# Side-chain swaps in a nanobody against a YbgC/FadM thioesterase

The target is a YbgC/FadM family acyl-CoA thioesterase from Campylobacterota: MKIKIYYEDTDAGGVVYHTNYLKYCERARSELFFSRGLMPLGEDGSGFVVRSLKCDFLTPARLGDVLEVTTEISDTKRVSIRLKQSIYRCDIKIFEMDITLVFVKNSKPSKIPQKFLKIFDTL

The starting binder is a nanobody: QVQLQESGGGTVQPGGSLKLSCSAAPESGFEILFMGWFRQAPGQEREFVAGIAWWNDKTYYADSVKGRFTISRDNAMNAVYLQMNSVKAEDTAVYYCAAFVLDLRSILLQPRLYWGQGTQVTVSS

Modelled complex:
Amino acid sequence: MKIKIYYEDTDAGGVVYHTNYLKYCERARSELFFSRGLMPLGEDGSGFVVRSLKCDFLTPARLGDVLEVTTEISDTKRVSIRLKQSIYRCDIKIFEMDITLVFVKNSKPSKIPQKFLKIFDTL
Amino acid sequence: QVQLQESGGGTVQPGGSLKLSCSAAPESGFEILFMGWFRQAPGQEREFVAGIAWWNDKTYYADSVKGRFTISRDNAMNAVYLQMNSVKAEDTAVYYCAAFVLDLRSILLQPRLYWGQGTQVTVSS
Repeated sequence: MKIKIYYEDTDAGGVVYHTNYLKYCERARSELFFSRGLMPLGEDGSGFVVRSLKCDFLTPARLGDVLEVTTEISDTKRVSIRLKQSIYRCDIKIFEMDITLVFVKNSKPSKIPQKFLKIFDTL
Repeated sequence: QVQLQESGGGTVQPGGSLKLSCSAAPESGFEILFMGWFRQAPGQEREFVAGIAWWNDKTYYADSVKGRFTISRDNAMNAVYLQMNSVKAEDTAVYYCAAFVLDLRSILLQPRLYWGQGTQVTVSS
């Protein structure tokens, strides 16, 4: 997934504000669902929530940069999925994140429905 | 919190056109990621119709509506529009606006899904 950096993405110092990298990663995850006519959250309150994340800000991005977000499966469990998400500028990694998602139903961890496992299998 | 207001439903002849509107009123600290439309016919599950991603204006359509329906947005109004052309009897349903929203005040940036109350579209001769 590609993202062009505009003024609205930058802080007063002229670099992308660091929490925006987390937003770009979330957009990339959500597009996996949207492209299949699915939502990562259901009308019944079920869906994926972020349990934990660890990220590294390796080098800043600036106005006019074109970034590419990549998403890979690190691990799949009955109720959780771990992903590795990286952001590149011109093949240089500028950000990386390990993130754990848990499928919940009625505010409790629940088995990931097969339809959602299929989304991640195409990674 | 985000509140959604739908309008534009009604009765239309087969082959006709109808335009649905939905506006969002997100509270401070919430960012719209995606807005779109789902529909539900009696006895059926709610199904995706069309949507638009807020960050890049990429549009998404169910196969059943491609080429007939067009989604668009108004950034200033936080609104989406569904232009329904060449409507068929199979398009008869309650149409629900949906917003996929990021809570920027959450440490984990948890997304949330909000629904409108629905607007009826009836295609009949």

Numbering is sequential along each chain and follows no antibody scheme.

The target site has a helical face (Leu22, Lys23, Glu26, Arg27, Ser30, Glu31, Phe34, Ser35), a partly hydrophobic loop from Gly37 to Glu43, and a strand carrying Val50 and Leu53. The nanobody's CDR1 and CDR2 loops mainly meet the helix, its framework meets the loop, and CDR3 spans all three.

All structures and binding changes here are computed, and none has been checked by experiment. Each round alters the template, meaning the best design so far.

## Round 1: Tyr60 to Phe, Leu109 to Gln

Binder Tyr60 hydrogen-bonds to target Glu31 and lies against target Phe34 and Ser35, while binder Leu109 touches target Leu22. With both swapped, computed binding goes down.

The variant cannot be placed reliably. Losing the hydroxyl or making a hydrophobic contact polar could each be responsible.

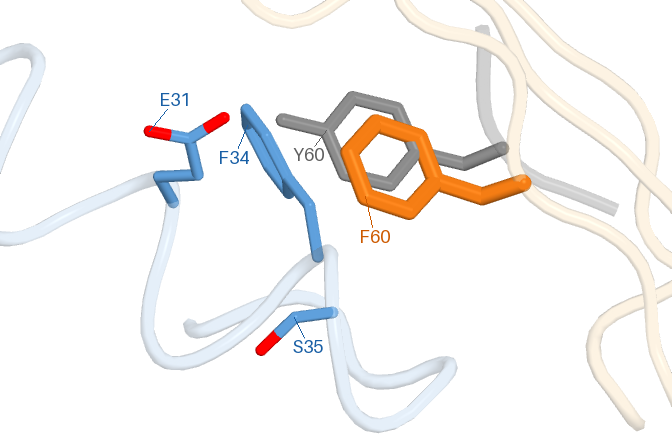
Tyr60 to Phe, with the old side chain gray, the new one orange, and target Glu31, Phe34 and Ser35 blue. These views use one predicted model apiece and draw its polar contacts as dashes; the text counts only contacts that most of the models share.

## Round 2: Asn56 to Phe, Gln110 to Ile

In CDR2, Asn56 grazes target Glu31. In CDR3, Gln110 contacts target Val49 and Val50 and hydrogen-bonds to the latter's backbone. The variant ranks worse.

Its binding geometry is uncertain. An isoleucine side chain cannot hydrogen-bond, which may matter, but so may the bulk added at 56.

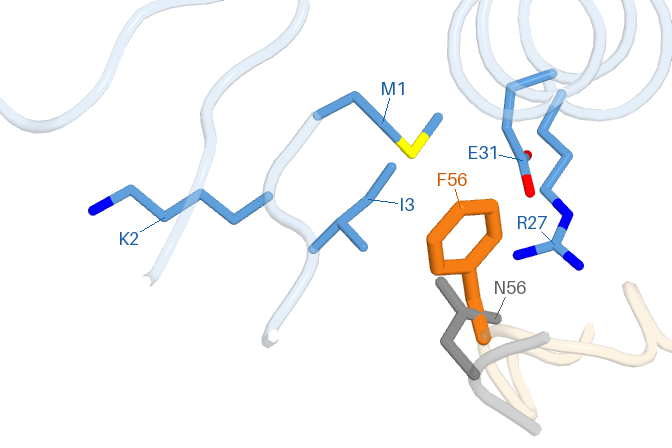
Asn56 to Phe, with target Met1, Ile3, Arg27 and Glu31.

## Round 3: Leu113 to Lys

Leu113 in CDR3 rests on target Met39, Leu41 and Gly42. With lysine, predicted affinity is about the same, and the starting design remains the template.

Lys113 still touches Met39 and Leu41 and hydrogen-bonds to the Leu41 backbone. Elsewhere, binder Lys58 gains a salt bridge to target Glu31, while binder Pro111 loses its packing against Leu41. Gains and losses may cancel.

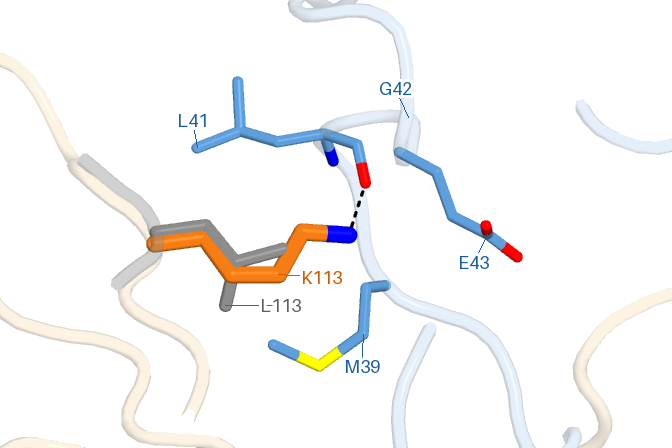
Leu113 to Lys, with target Met39, Leu41, Gly42 and Glu43.

## Round 4: Phe100 to Ser, Leu102 to Phe

Within CDR3, Phe100 contacts target Phe34, Met39, Pro40 and Leu41, and Leu102 meets target Lys23. The pair of swaps is computed to be unfavorable.

No dependable complex emerges. Serine probably leaves a hydrophobic patch uncovered, though the swap at 102 may contribute.

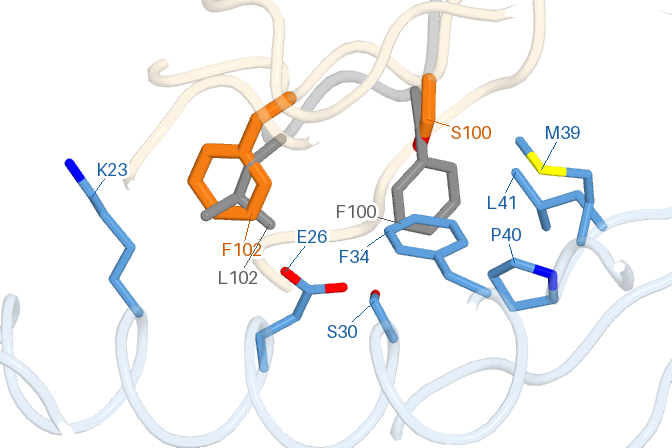
Phe100 to Ser and Leu102 to Phe, with target Lys23, Phe34, Met39 and Pro40.

## Round 5: Leu113 to Val

The binder leucine lying on target Met39, Leu41 and Gly42 now becomes a shorter, branched residue. Predicted affinity rises, and Val113 enters the template.

Valine keeps only the Leu41 contact. Binder Phe100 trades target Leu41 for Glu26, and binder Lys58 bridges to target Glu31. That bridge also appeared in round 3 without a net benefit, so the likelier explanation is that a smaller residue lets CDR3 settle differently.

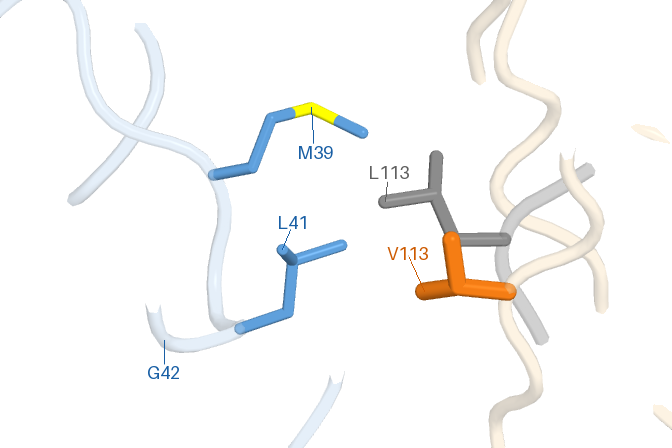
Leu113 to Val, with target Met39, Leu41 and Gly42.

## Round 6: Phe100 to Leu, Pro111 to Tyr

Binder Phe100 now touches target Glu26, Ser30, Phe34, Met39 and Pro40, while Pro111 brushes target Glu26, Phe48 and Val50. Computed binding goes down sharply.

The new contacts cannot be assigned. Leucine may cover less surface than the ring, and losing proline may loosen CDR3.

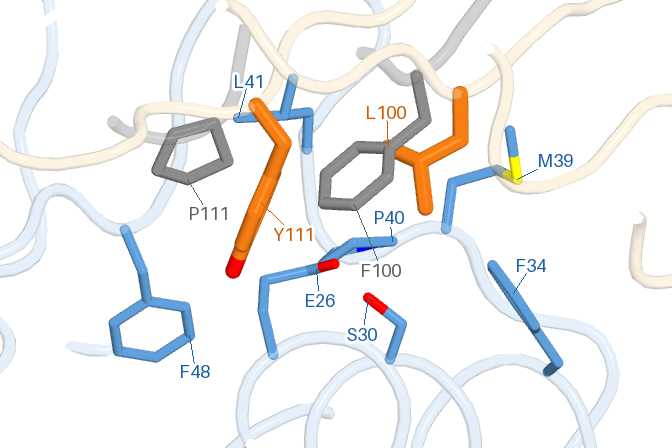
Phe100 to Leu and Pro111 to Tyr, with target Glu26, Phe34, Met39 and Phe48.

## Round 7: Tyr60 to Met, Val113 to Trp

These swaps replace the binder tyrosine bonded to target Glu31 and the valine beside target Leu41. The design ranks far worse.

Its placement is unresolved. Methionine lacks both ring and hydroxyl, and tryptophan may crowd the target loop.

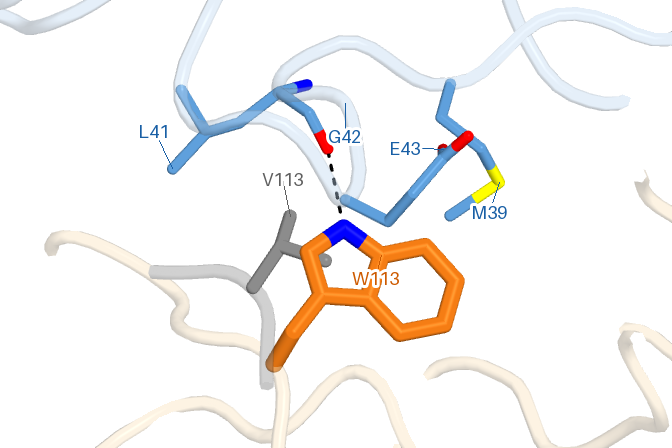
Val113 to Trp, with target Met39, Leu41, Gly42 and Glu43.

## Round 8: Thr59 to Pro, Arg112 to Leu

Neither Thr59 in CDR2 nor Arg112 in CDR3 touches the target consistently. After the swaps, predicted affinity is lower.

Pro59 makes no lasting contact, Leu112 just reaches target Leu41, and binder Phe100 loses target Glu26. An indirect effect on loop shape is plausible, but the contacts do not settle the cause.

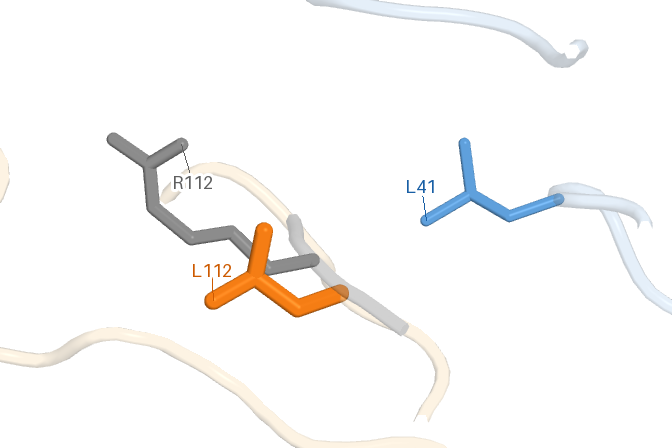
Arg112 to Leu, with target Leu41.

## Round 9: Leu108 to Asn

Leu108 in CDR3 covers Val50 and Leu53 on the target strand. Predicted affinity falls.

Asn108 retains Val50 but loses Leu53, and binder Gln110 shifts its packing from target Val50 to Val49. Asparagine is close to leucine in size but polar, so this lone swap suggests the patch prefers a hydrophobic partner.

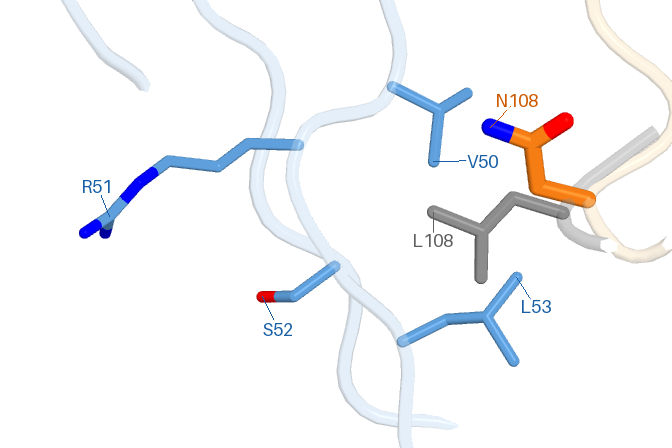
Leu108 to Asn, with target Val50 through Leu53.

## Round 10: Leu102 to Gly, Pro111 to Ser

Binder Leu102 lies against target Lys23 and Glu26, whereas Pro111 makes only glancing contacts. Replacing both is computed to be strongly unfavorable.

The model finds no trustworthy arrangement. Glycine removes a side chain and both swaps free the backbone, so CDR3 may lose its shape.

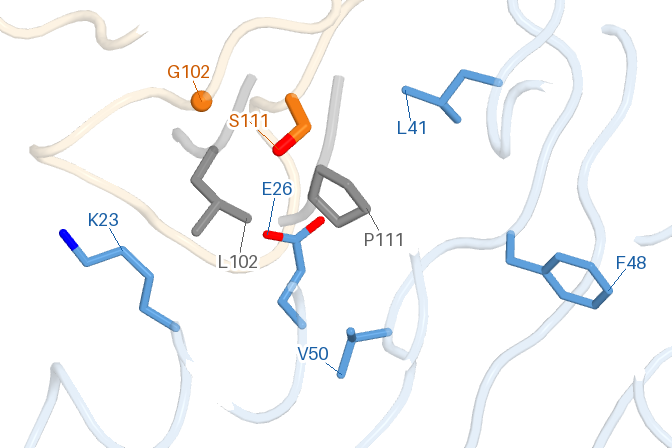
Leu102 to Gly and Pro111 to Ser, with target Lys23, Glu26, Phe48 and Val50.

## Round 11: Tyr60 to Ile, Leu109 to Phe

Binder Tyr60 still engages target Glu31, Phe34 and Ser35, and Leu109 meets target Leu22. Predicted affinity is much lower.

No reliable structure shows why. Every Tyr60 replacement tried removes the hydroxyl and ranks worse, which suggests its hydrogen bond matters, although each comes with a second swap.

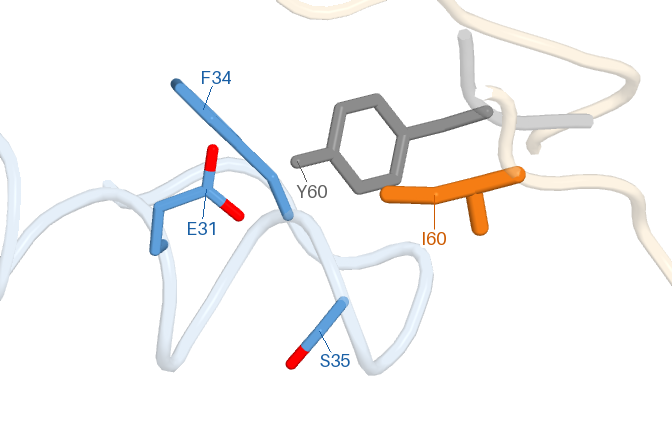
Tyr60 to Ile, with target Glu31, Phe34 and Ser35.

## Round 12: Leu108 to Tyr, Pro111 to Asp

Binder Leu108 sits on target Val50 and Leu53, with Pro111 lightly touching target Glu26, Phe48 and Val50. Predicted affinity falls steeply.

The bound position is uncertain. Aspartate could repel Glu26 or relax the loop, and tyrosine may be too large for the strand patch.

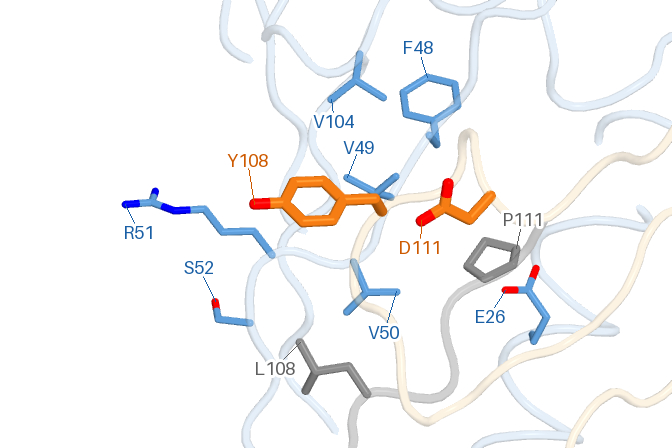
Leu108 to Tyr and Pro111 to Asp, laid onto the template's pose, with target Glu26, Phe48 and Val50.

## Round 13: Leu109 to Arg

Here the binder leucine against target Leu22 changes alone. The variant ranks worse, so Val113 remains the only swap carried forward.

Arg109 keeps Leu22 and hydrogen-bonds to target Thr19, while target Glu26 exchanges binder Phe100 for Pro111 as a packing partner. The new bond may not repay that shift, or the cost of placing a positive charge near target Lys23.

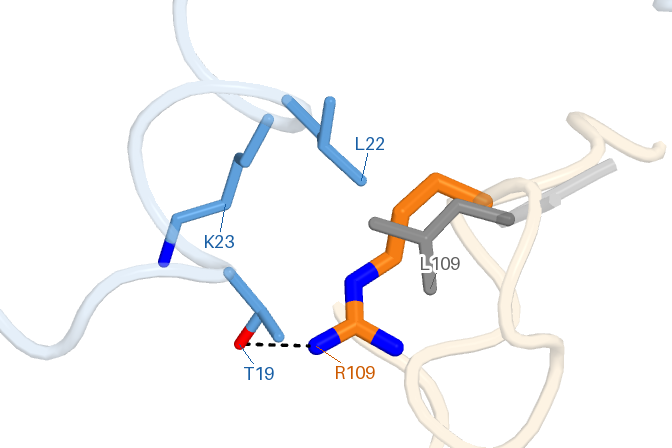
Leu109 to Arg, with target Thr19, Leu22 and Lys23.

## Round 14: Leu33 to Glu, Phe100 to Tyr

Leu33 in CDR1 skims target Glu26, and binder Phe100 spans target Glu26, Ser30, Phe34, Met39 and Pro40. Computed binding goes up, and both swaps join the template.

Tyr100 keeps those contacts except Met39 and hydrogen-bonds to Glu26. Glu33 forms a salt bridge with target Arg27, though it lies near the like-charged Glu26. Binder Leu109 also gains target Lys23. Either new polar interaction could explain the gain.

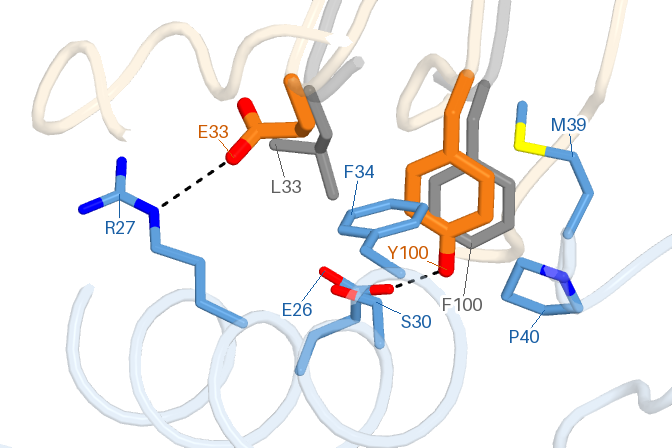
Leu33 to Glu and Phe100 to Tyr, with target Glu26, Arg27, Ser30 and Phe34.

## Round 15: Phe34 to Tyr, Ala53 to Ile

The binder's own Phe34, in CDR1, touches target Phe34 and Met39, while Ala53 in CDR2 has no stable contact. Predicted affinity is higher, and both swaps are kept.

Tyr34 holds the same partners, and Ile53 reaches target Phe34. Binder Trp55 moves from that ring to target Ile3, binder Ile107 meets target Leu22, and binder Arg46 bridges to target Glu43. Fuller packing around target Phe34 is a plausible reason, but neither swap is tested alone.

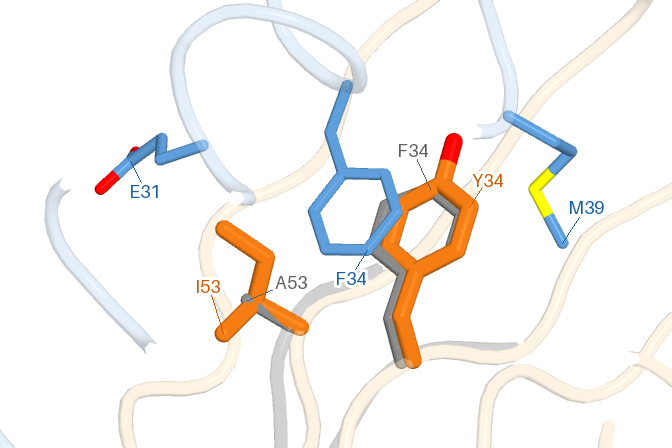
Binder Phe34 to Tyr and Ala53 to Ile, with target Glu31, Phe34 and Met39.

## The resulting design

The best design carries Leu33 to Glu, Phe34 to Tyr, Ala53 to Ile, Phe100 to Tyr and Leu113 to Val. It ranks far better than the start, and its interface is predicted with confidence.

Its sequence is: QVQLQESGGGTVQPGGSLKLSCSAAPESGFEIEYMGWFRQAPGQEREFVAGIIWWNDKTYYADSVKGRFTISRDNAMNAVYLQMNSVKAEDTAVYYCAAYVLDLRSILLQPRVYWGQGTQVTVSS

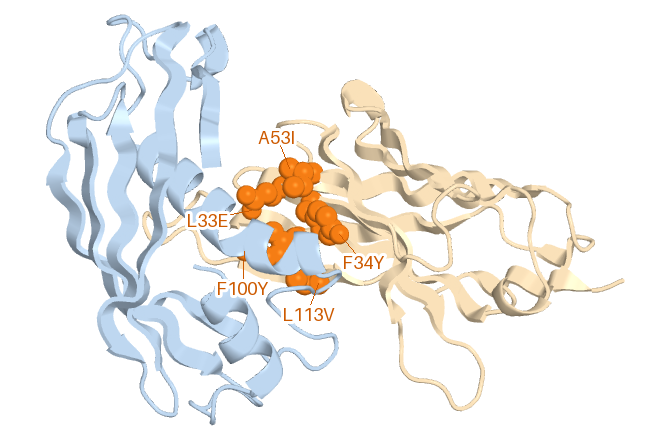
The final complex, with the target pale blue, the binder pale orange and the changed side chains as orange spheres.

## What this target wants

The predictions favor aromatic and hydrophobic side chains around target Phe34 and Met39, supplied by binder Tyr34, Ile53, Tyr60 and Tyr100. Tyrosine appears to suit 60 and 100 because the ring packs while the hydroxyl bonds to target Glu31 or Glu26, respectively. This evidence comes from paired swaps. The case for binder Glu33 is weaker, since its salt bridge is absent from the final model while the nearby like charge remains.

Single swaps give clearer predicted preferences: a small hydrophobic valine at binder 113, leucine over asparagine at 108, and leucine over arginine at 109. Paired swaps tentatively support keeping binder Leu102 against the helix, Gln110 for its bond to the target backbone, and Pro111 for loop shape.

The predictions argue against removing the rings at 60 and 100, making 108 or 109 polar, replacing Pro111 and, possibly, adding bulk at 113. As Lys113 and Arg109 show, an extra hydrogen bond does not by itself raise predicted affinity.